The starting design is a nanobody of 116 residues, modelled against bis(5'-nucleosyl)-tetraphosphatase (asymmetrical) from Bulleidia extructa. All structures and binding outcomes here are computed predictions, and none comes from an assay.

Target sequence: MKKEISCGAIVYRDDLKQRRFLVIHQVQGHWTFPKGHMEQGQDEFMTAKREVFEETNVKIQLLPGFRRGHHYLVMPSVWKKVIFFVAKALNGDLKPQLEEVCEVYWLTQEEVENILTYPSDSTIFQEAIDFFALDFNN

Starting nanobody: QVQLVESGGGLVRTGGSLRLSCAASGSTSGIISMKWYRQAPGLQREWIATISSDGYINYASSVEGRFTGSRENEETVYLYLNNLEPEDTAVYYCEVLIAVPIRSYWGQGTQVTVSS

Computed backbone of the complex, before any changes:
């Protein structure tokens, strides 16, 4: 039985008007958060930072206290686990890595809630929204 | 319902410049991006530029440095075509992507013709 681990982040930035979240449109047609395969010898934080940067050109600062994931069987004997952190963007210049990512956008909460392809990603996104409400309204 | 109108096309000599515009109207709340494409006779439609609702702009490598996108407001974008060559002859299309619900709308296109 094989197990693949991918790590990524729900990345936000705030501008004068509102908070936006980093969303990718993959070449396979899926709308999701940036993430990618964890390689041998890397930890989850290093993987999330690297994959977000490679796919979108965005550097991030991970926030403590949020780690959510799900797993599923992608084919017989192959499990995939996906882990998301939350992070603040350190820059805003987008550059999609065109081999895997067609498009990258900064989307409002409502736009994200409507565009995400997978229900599991939508569930984790709502948990991130709840997390932000506790951390940023205190 | 969203309607898109492209304008600004025309006939121009090699080395010339044009400004294309795309205006969206109707139910335009929730625009994520407005994009430019072109299609020359007998070829596939080619992506040129994406102008995201937050103002970020991305270009195809084939036009980077010669074409410049800009946003006037949430519903109106421009594409400045500089140093035009006969190979840039095409119908230029605008697409708007809206998130609620997710859907694309296309304009009818504007013809750009570059003469030798």
């Amino acid at each position: 039985m094989k197990k693949e681990i991918s790590c990524g982040a729900i990345v936000y930035r705030d501008d004068l008007k509102q908070r936006r979240f980093l969303v990718i449109h993959q070449v396979q047609g899926h709308w999701t958060f940036p993430k990618g395969h964890m390689e041998q010898g890397q930890d989850e934080f290093m993987t999330a930072k690297r994959e977000v940067f490679e796919e979108t050109n965005v550097k991030i600062q991970l926030l403590p206290g949020f780690r959510r994931g799900h797993h599923y069987l992608v084919m017989p004997s192959v499990w995939k686990k996906v882990i998301f952190f939350v992070a603040k963007a350190l820059n805003g210049d987008l550059k999609p890595q065109l081999e895997e990512v067609c498009e990258v956008y900064w989307l409002t909460q409502e736009e994200v809630e409507n565009i995400l392809t997978y229900p599991s990603d939508s569930t984790i996104f709502q948990e991130a929204i709840d997390f932000f409400a506790l951390d940023f309204n205190n | 319902q969203v309607q898109l109108v492209e304008s600004g096309g025309g006939l121009v000599r090699t080395g010339g410049s044009l400004r294309l515009s795309c205006a969206a109207s109707g139910s335009t709340s929730g625009i994520i991006s407005m994009k430019w494409y072109r299609q020359a006779p007998g070829l596939q439609r080619e992506w040129i530029a994406t102008i995201s609702s937050d103002g970020y702009i991305n270009y195809a490598s084939s036009v980077e440095g010669r074409f410049t996108g800009s946003r006037e407001n949430e519903e109106t974008v421009y594409l400045y075509l500089n140093n035009l060559e006969p190979e840039d002859t095409a119908v230029y299309y605008c697409e708007v992507l809206i998130a609620v619900p997710i859907r694309s709308y296309w304009g009818q296109g504007t013809q750009v013709t570059v003469s030798s």

Residues are numbered sequentially along each chain, without an antibody numbering scheme. The nanobody's loops gather around a target strand bearing Tyr105. In CDR1, Ile32 lies against that tyrosine and Leu107, Ser33 hydrogen-bonds to the tyrosine, and Lys35 pairs with target Glu103. In CDR2, Ser52 also touches Tyr105, Asp54 forms a salt bridge with target Arg13, and Tyr56 rests on the loop at Asp93 and Leu94. In CDR3, Leu97 meets target Trp31 and Tyr105, Val100 meets Asn114, and Ile102 meets Trp31 and Ile115. Each round is compared with the working design, the best so far.

Round 1 tries L97Y in CDR3, and predicted binding is weaker. The leucine fits against target Trp31 and Tyr105, whereas the tyrosine variant cannot be placed reliably. A bulky, rigid ring may not fit beside these aromatics. The leucine stays.

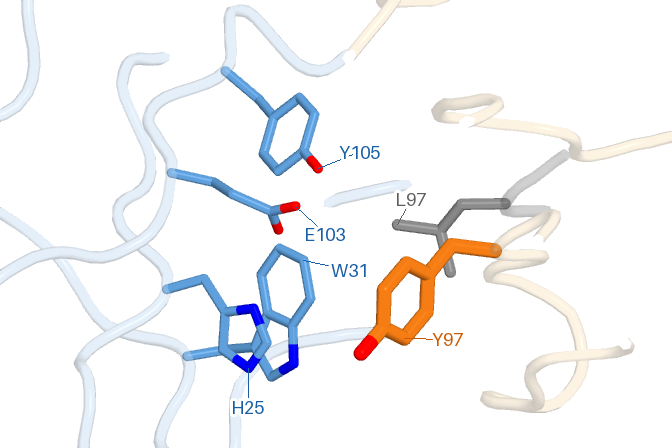
L97Y near target His25, Trp31, Glu103 and Tyr105, with the old side chain in gray, the new in orange and the target's residues in blue. Each close-up shows one of several predicted models, with close polar atoms joined by dashes; the text counts only contacts that most of the models share.

In round 2, V100Y leaves predicted binding about the same. The valine, also in CDR3, touches Asn114 on a target helix, and tyrosine reaches Glu110 as well. The extra contact brings no evident gain, so the swap is set aside.

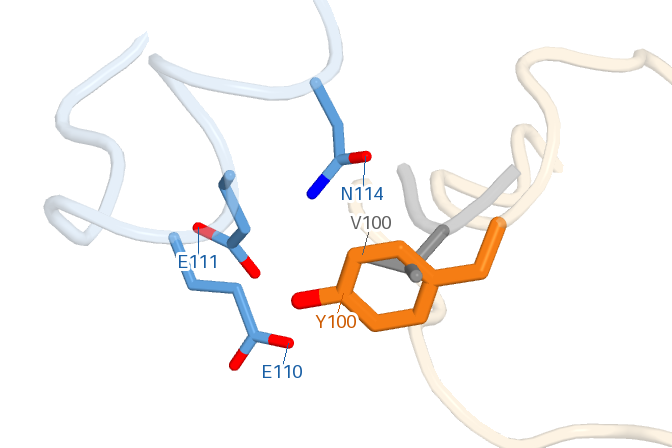
V100Y beside target Glu110, Glu111 and Asn114.

Round 3 tries I32V/V100Y, and the calculation shows no clear preference. In CDR1, the shorter valine still reaches target Tyr105 and Leu107, while the new tyrosine touches only Asn114. Since V100Y alone is neutral, trimming position 32 appears tolerable. Neither swap is kept.

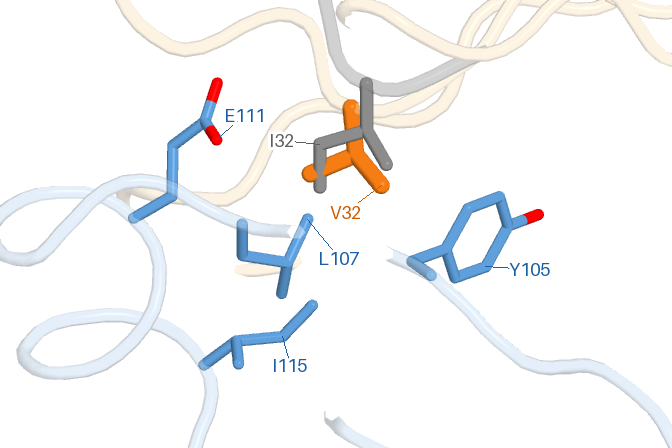
I32V among target Tyr105, Leu107, Glu111 and Ile115.

Round 4 combines S33G/Y56D, which is disfavored by the calculation and dropped. No dependable pose emerges. Glycine removes the hydroxyl available to target Tyr105, while aspartate replaces the ring lying on Asp93 and Leu94 with a negative charge beside an acidic residue. Either change could be responsible.

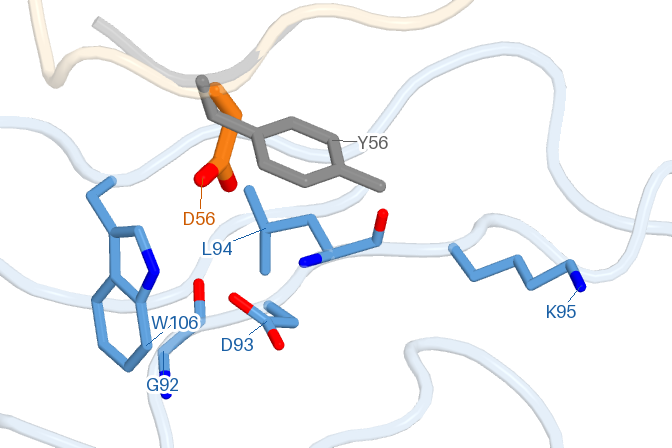
Y56D laid onto the earlier design's pose, near target Asp93, Leu94 and Trp106.

With L97M/I102R in round 5, the modelled interaction gets stronger. Methionine keeps the contact with target Trp31 but leaves Tyr105. Arginine gives up Trp31, stays against Ile115 and hydrogen-bonds to that residue's backbone. Its long stem and polar tip plausibly suit a site offering both kinds of contact. CDR2 adjusts too: Asp54 bonds to the backbone of target Trp106, and Tyr56 touches Pro96 and trades its backbone bond from Leu94 to Val104. The credit cannot be divided between the swaps, and both enter the working design.

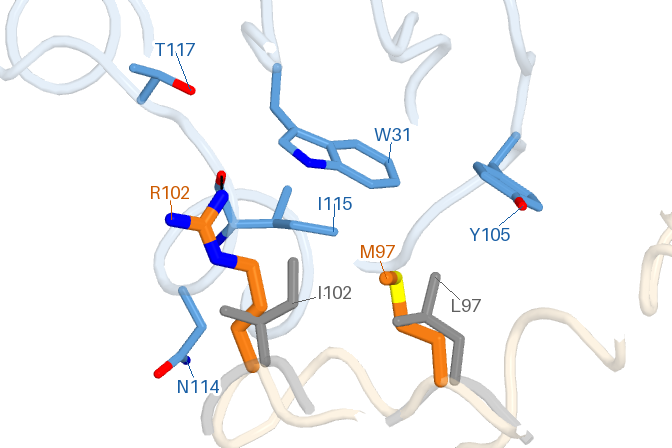
L97M/I102R with target Trp31, Tyr105, Asn114, Ile115 and Thr117.

Round 6 tests V100L, with little change in predicted binding. Valine now lies against target Glu110, Glu111 and Asn114, and leucine keeps all but Glu111. This polar helix surface seems to offer little reward for extra hydrophobic bulk, and valine remains.

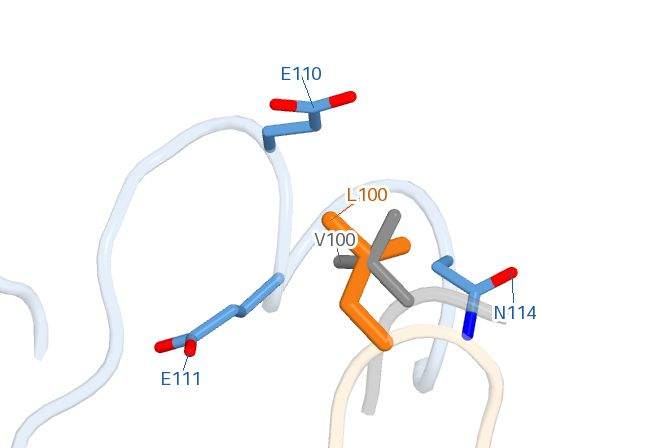
V100L next to target Glu110, Glu111 and Asn114.

In round 7, T50M in CDR2 is expected to bind about as well as the working design. Threonine only grazes target Tyr105, while methionine settles against it and Glu103. The binder's Asn58 loses touch with target Pro96, which may offset the gain. The swap is not adopted.

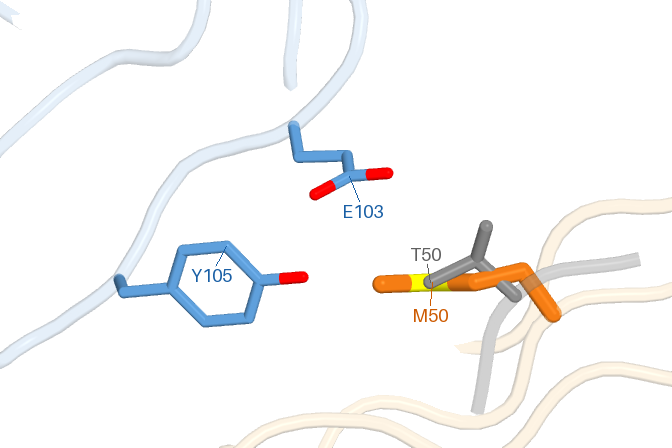
T50M near target Glu103 and Tyr105.

Round 8 makes the CDR2 swap D54E, which is favored by the calculation. Aspartate at this stage touches target Leu94 and Trp106 and hydrogen-bonds to the Trp106 backbone. Glutamate keeps all of this and also reaches Tyr105. One more methylene probably lets the same charge sit more comfortably along the strand. Glu54 is carried forward.

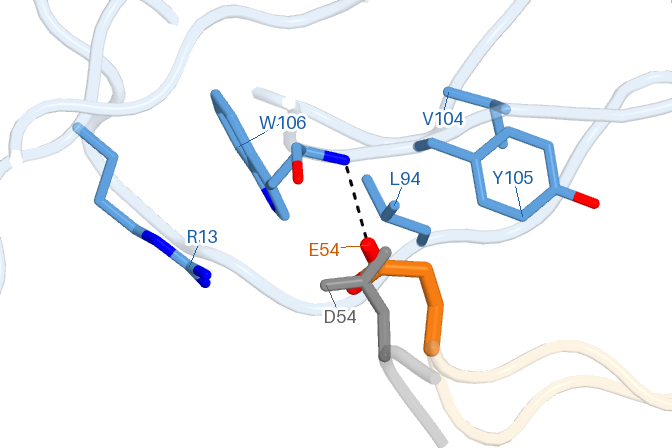
D54E among target Arg13, Leu94, Val104, Tyr105 and Trp106.

For P101V in round 9, the modelled interaction is essentially unchanged. This CDR3 proline just brushes target Asn114, and valine finds no consistent partner. The binder's Val100 exchanges packing on Asn114 for a backbone hydrogen bond, and Met97 leaves target Trp31. The loop seems to adjust without net benefit, so proline stays.

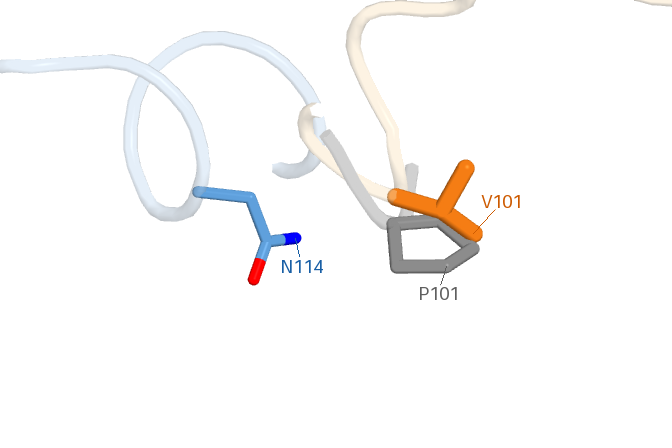
P101V near target Asn114.

Round 10 tries S52G in CDR2, and the variant is expected to be a weaker binder. Both residues make only glancing contact with target Tyr105, but their neighbors change. The binder's Ile32 and Glu54 come off that tyrosine, and Glu54 trades its Trp106 backbone bond for a salt bridge with Arg13. Glycine may loosen a loop that serine helps to shape, and serine is retained.

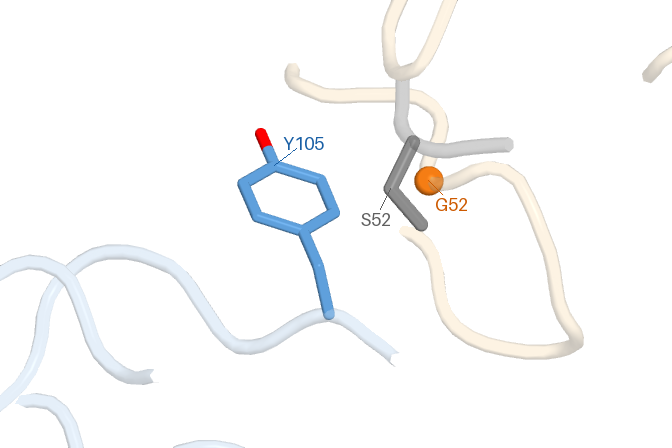
S52G beside target Tyr105.

Round 11 introduces N58W in CDR2, and predicted binding is stronger. Asparagine touches only target Leu98. Tryptophan spreads over Pro96, Glu103 and Val104 and hydrogen-bonds to the backbone of Cys102, so its broad ring and NH group appear well matched to this junction of loop and strand. The binder's framework Trp47 takes up Leu98, and Ser52 settles on Tyr105. Glu54 pairs with Arg13, giving up Leu94, Tyr105 and its Trp106 bond. Trp58 joins the working design.

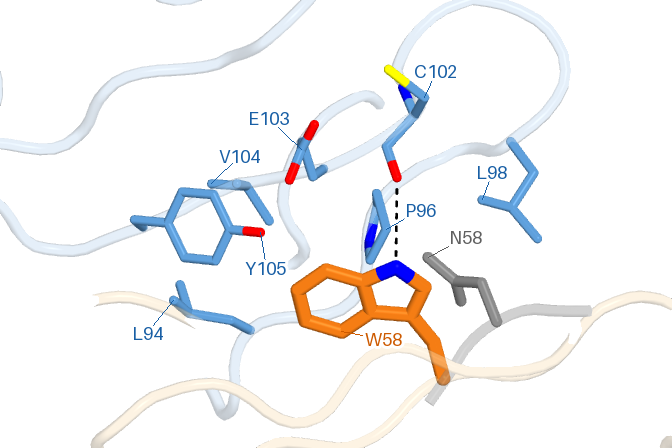
N58W with target Pro96, Leu98, Cys102, Glu103 and Val104.

With W58F in round 12, the modelled interaction gets weaker. Phenylalanine covers the same target residues and adds Leu94, but it has no donor for the Cys102 backbone. The binder's Arg102 also leaves target Trp31, and new contacts with Glu103 do not compensate. The comparison suggests that the indole's hydrogen bond or larger size matters, and tryptophan stays.

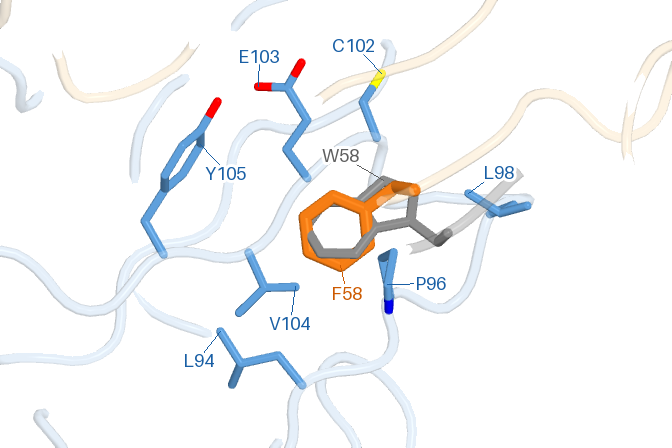
W58F with target Leu94, Pro96, Cys102, Glu103 and Val104.

Round 13 tests Y59P, and predicted binding is much weaker. Either residue hardly meets target Leu98, so the effect is probably indirect. Proline restricts the backbone and lacks an amide hydrogen, which may distort this end of CDR2. Consistent with that, neighboring Trp58 loses its bond to target Cys102. The swap is discarded.

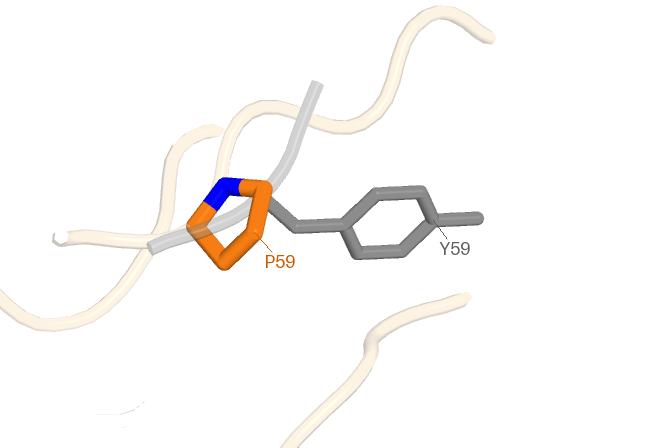
Y59P, with no target residue close enough to be drawn.

In round 14, Y56R is strongly disfavored by the calculation. The CDR2 tyrosine lies against target Asp93 and Leu94, but arginine scarcely reaches them, and the binder's Ile32 slips off Tyr105. A positive charge near Asp93 might look attractive, yet this loop seems to prefer a flat ring. Tyrosine remains.

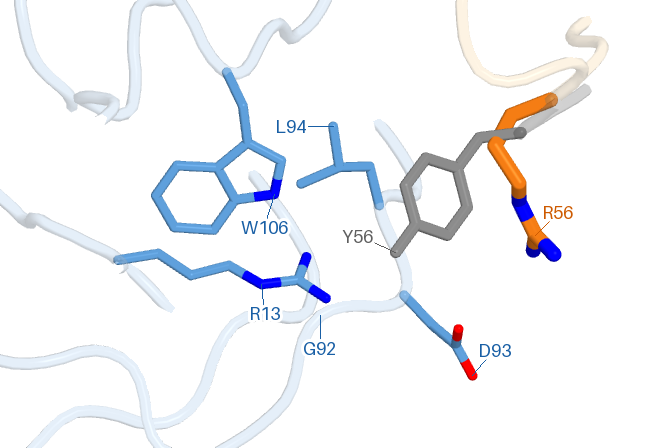
Y56R near target Arg13, Asp93, Leu94 and Trp106.

Round 15 tries S52Y, and the variant is expected to be a far weaker binder. Serine sits directly against target Tyr105, and with tyrosine in its place no credible pose is found. Together with the glycine result, this suggests a tight spot that needs a small side chain. Serine is kept.

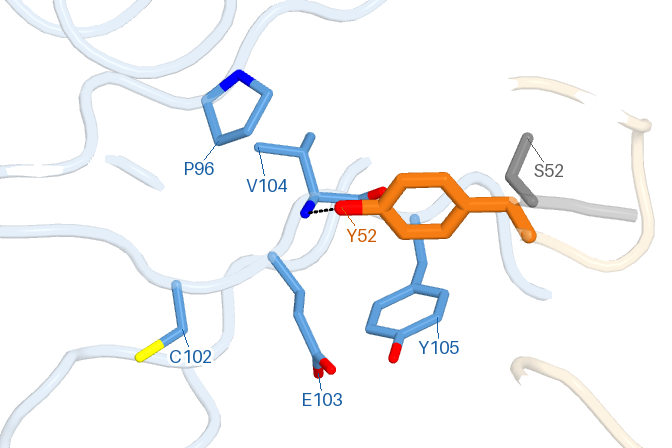
S52Y near target Pro96, Glu103, Val104 and Tyr105.

Round 16 pairs V100Y/R102N in CDR3, and predicted binding is weaker. Tyrosine keeps target Glu110 and Asn114 but misses Glu111. Asparagine touches Ile115 without reaching Trp31, which arginine contacts in the working design. The binder's Trp58 also shifts its backbone bond from Cys102 to Leu94. Shortening residue 102 is the likelier cause, since V100Y was neutral earlier, though in a different background. Both swaps are dropped.

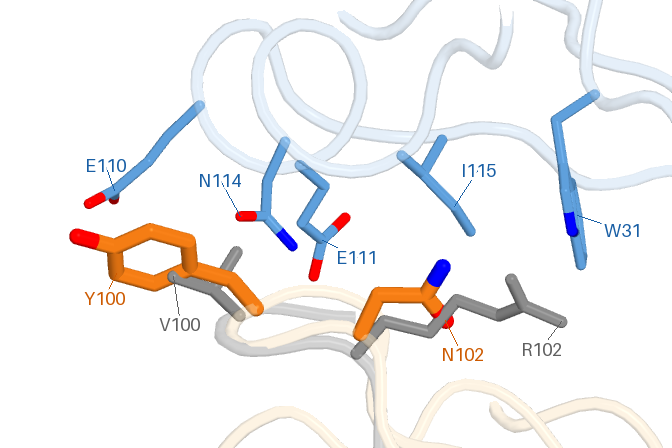
V100Y/R102N with target Trp31, Glu110, Glu111, Asn114 and Ile115.

With S33L/W58F in round 17, the modelled interaction gets much weaker, and the pair is rejected. The complex has no trustworthy pose. Leucine cannot reproduce the serine's hydrogen bond to target Tyr105 and may crowd it, while phenylalanine cannot bond to Cys102. W58F alone carries a smaller predicted penalty, so S33L probably adds to the damage.

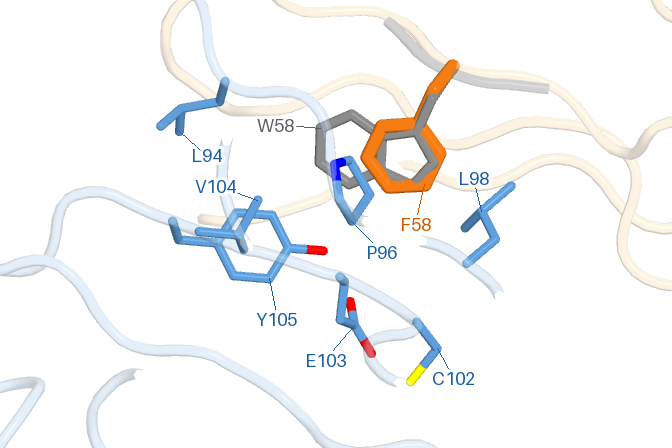
W58F laid onto the earlier design's pose, near target Pro96, Cys102, Glu103 and Val104.

Round 18 tries I32K/R102F, which the calculation heavily disfavors, and neither swap is kept. The binder's position becomes uncertain. Lysine puts a charge where isoleucine meets target Tyr105 and Leu107, and phenylalanine puts a rigid ring where arginine meets Trp31 and Ile115. Their separate effects are unknown.

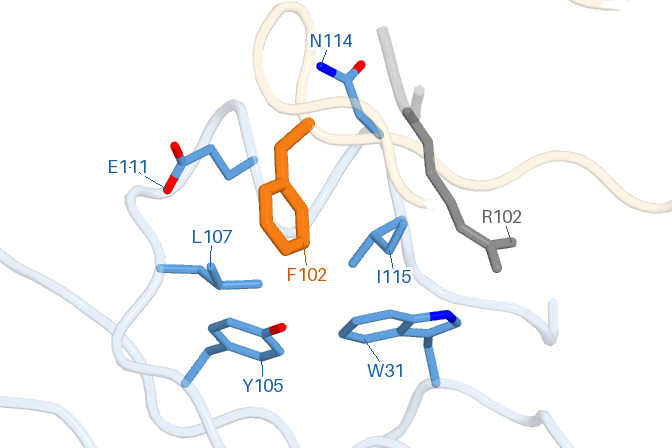
R102F among target Trp31, Tyr105, Leu107, Asn114 and Ile115.

The best design overall is the one from round 11, carrying D54E/N58W/L97M/I102R. Its interface is modelled with confidence, and its predicted binding is far stronger than that of the starting nanobody.

Final nanobody: QVQLVESGGGLVRTGGSLRLSCAASGSTSGIISMKWYRQAPGLQREWIATISSEGYIWYASSVEGRFTGSRENEETVYLYLNNLEPEDTAVYYCEVMIAVPRRSYWGQGTQVTVSS

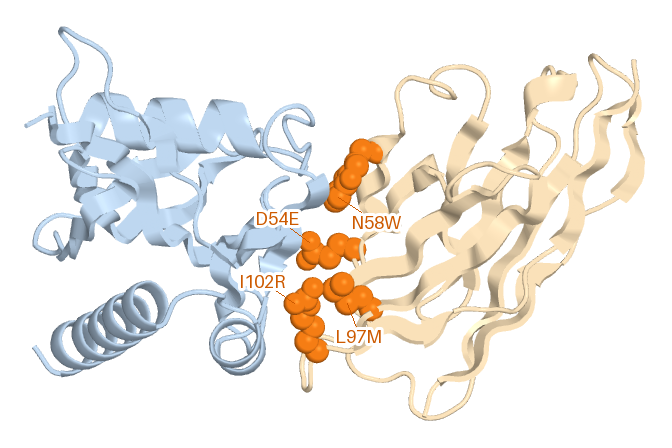
The whole final complex, with the target in pale blue, the binder in pale orange and the side chains that differ from the start as orange spheres.

The predictions favor a binder that surrounds target Tyr105 with compact side chains: a branched hydrophobic residue at 32 and serines at 33 and 52. On the binder's CDR2, they favor tyrosine at 56 against Asp93 and Leu94, and tryptophan at 58 to cover Pro96, Glu103 and Val104 while bonding to the Cys102 backbone. The favored design also matches charges, pairing its Lys35 with target Glu103 and its Glu54 with target Arg13. In CDR3, flexible Met97 and Arg102 are favored as a pair, lying against target Trp31, with the arginine also on Ile115.

Added bulk at binder positions 50 and 100 brings no predicted gain, nor does valine at 101. The calculations argue against tyrosine at 52 or 97, glycine at 52, arginine at 56, phenylalanine at 58 and proline at 59. With less certainty, because these swaps come only in pairs, they also discourage replacing Ser33, placing a charge at 32, aspartate at 56, and asparagine or phenylalanine at 102.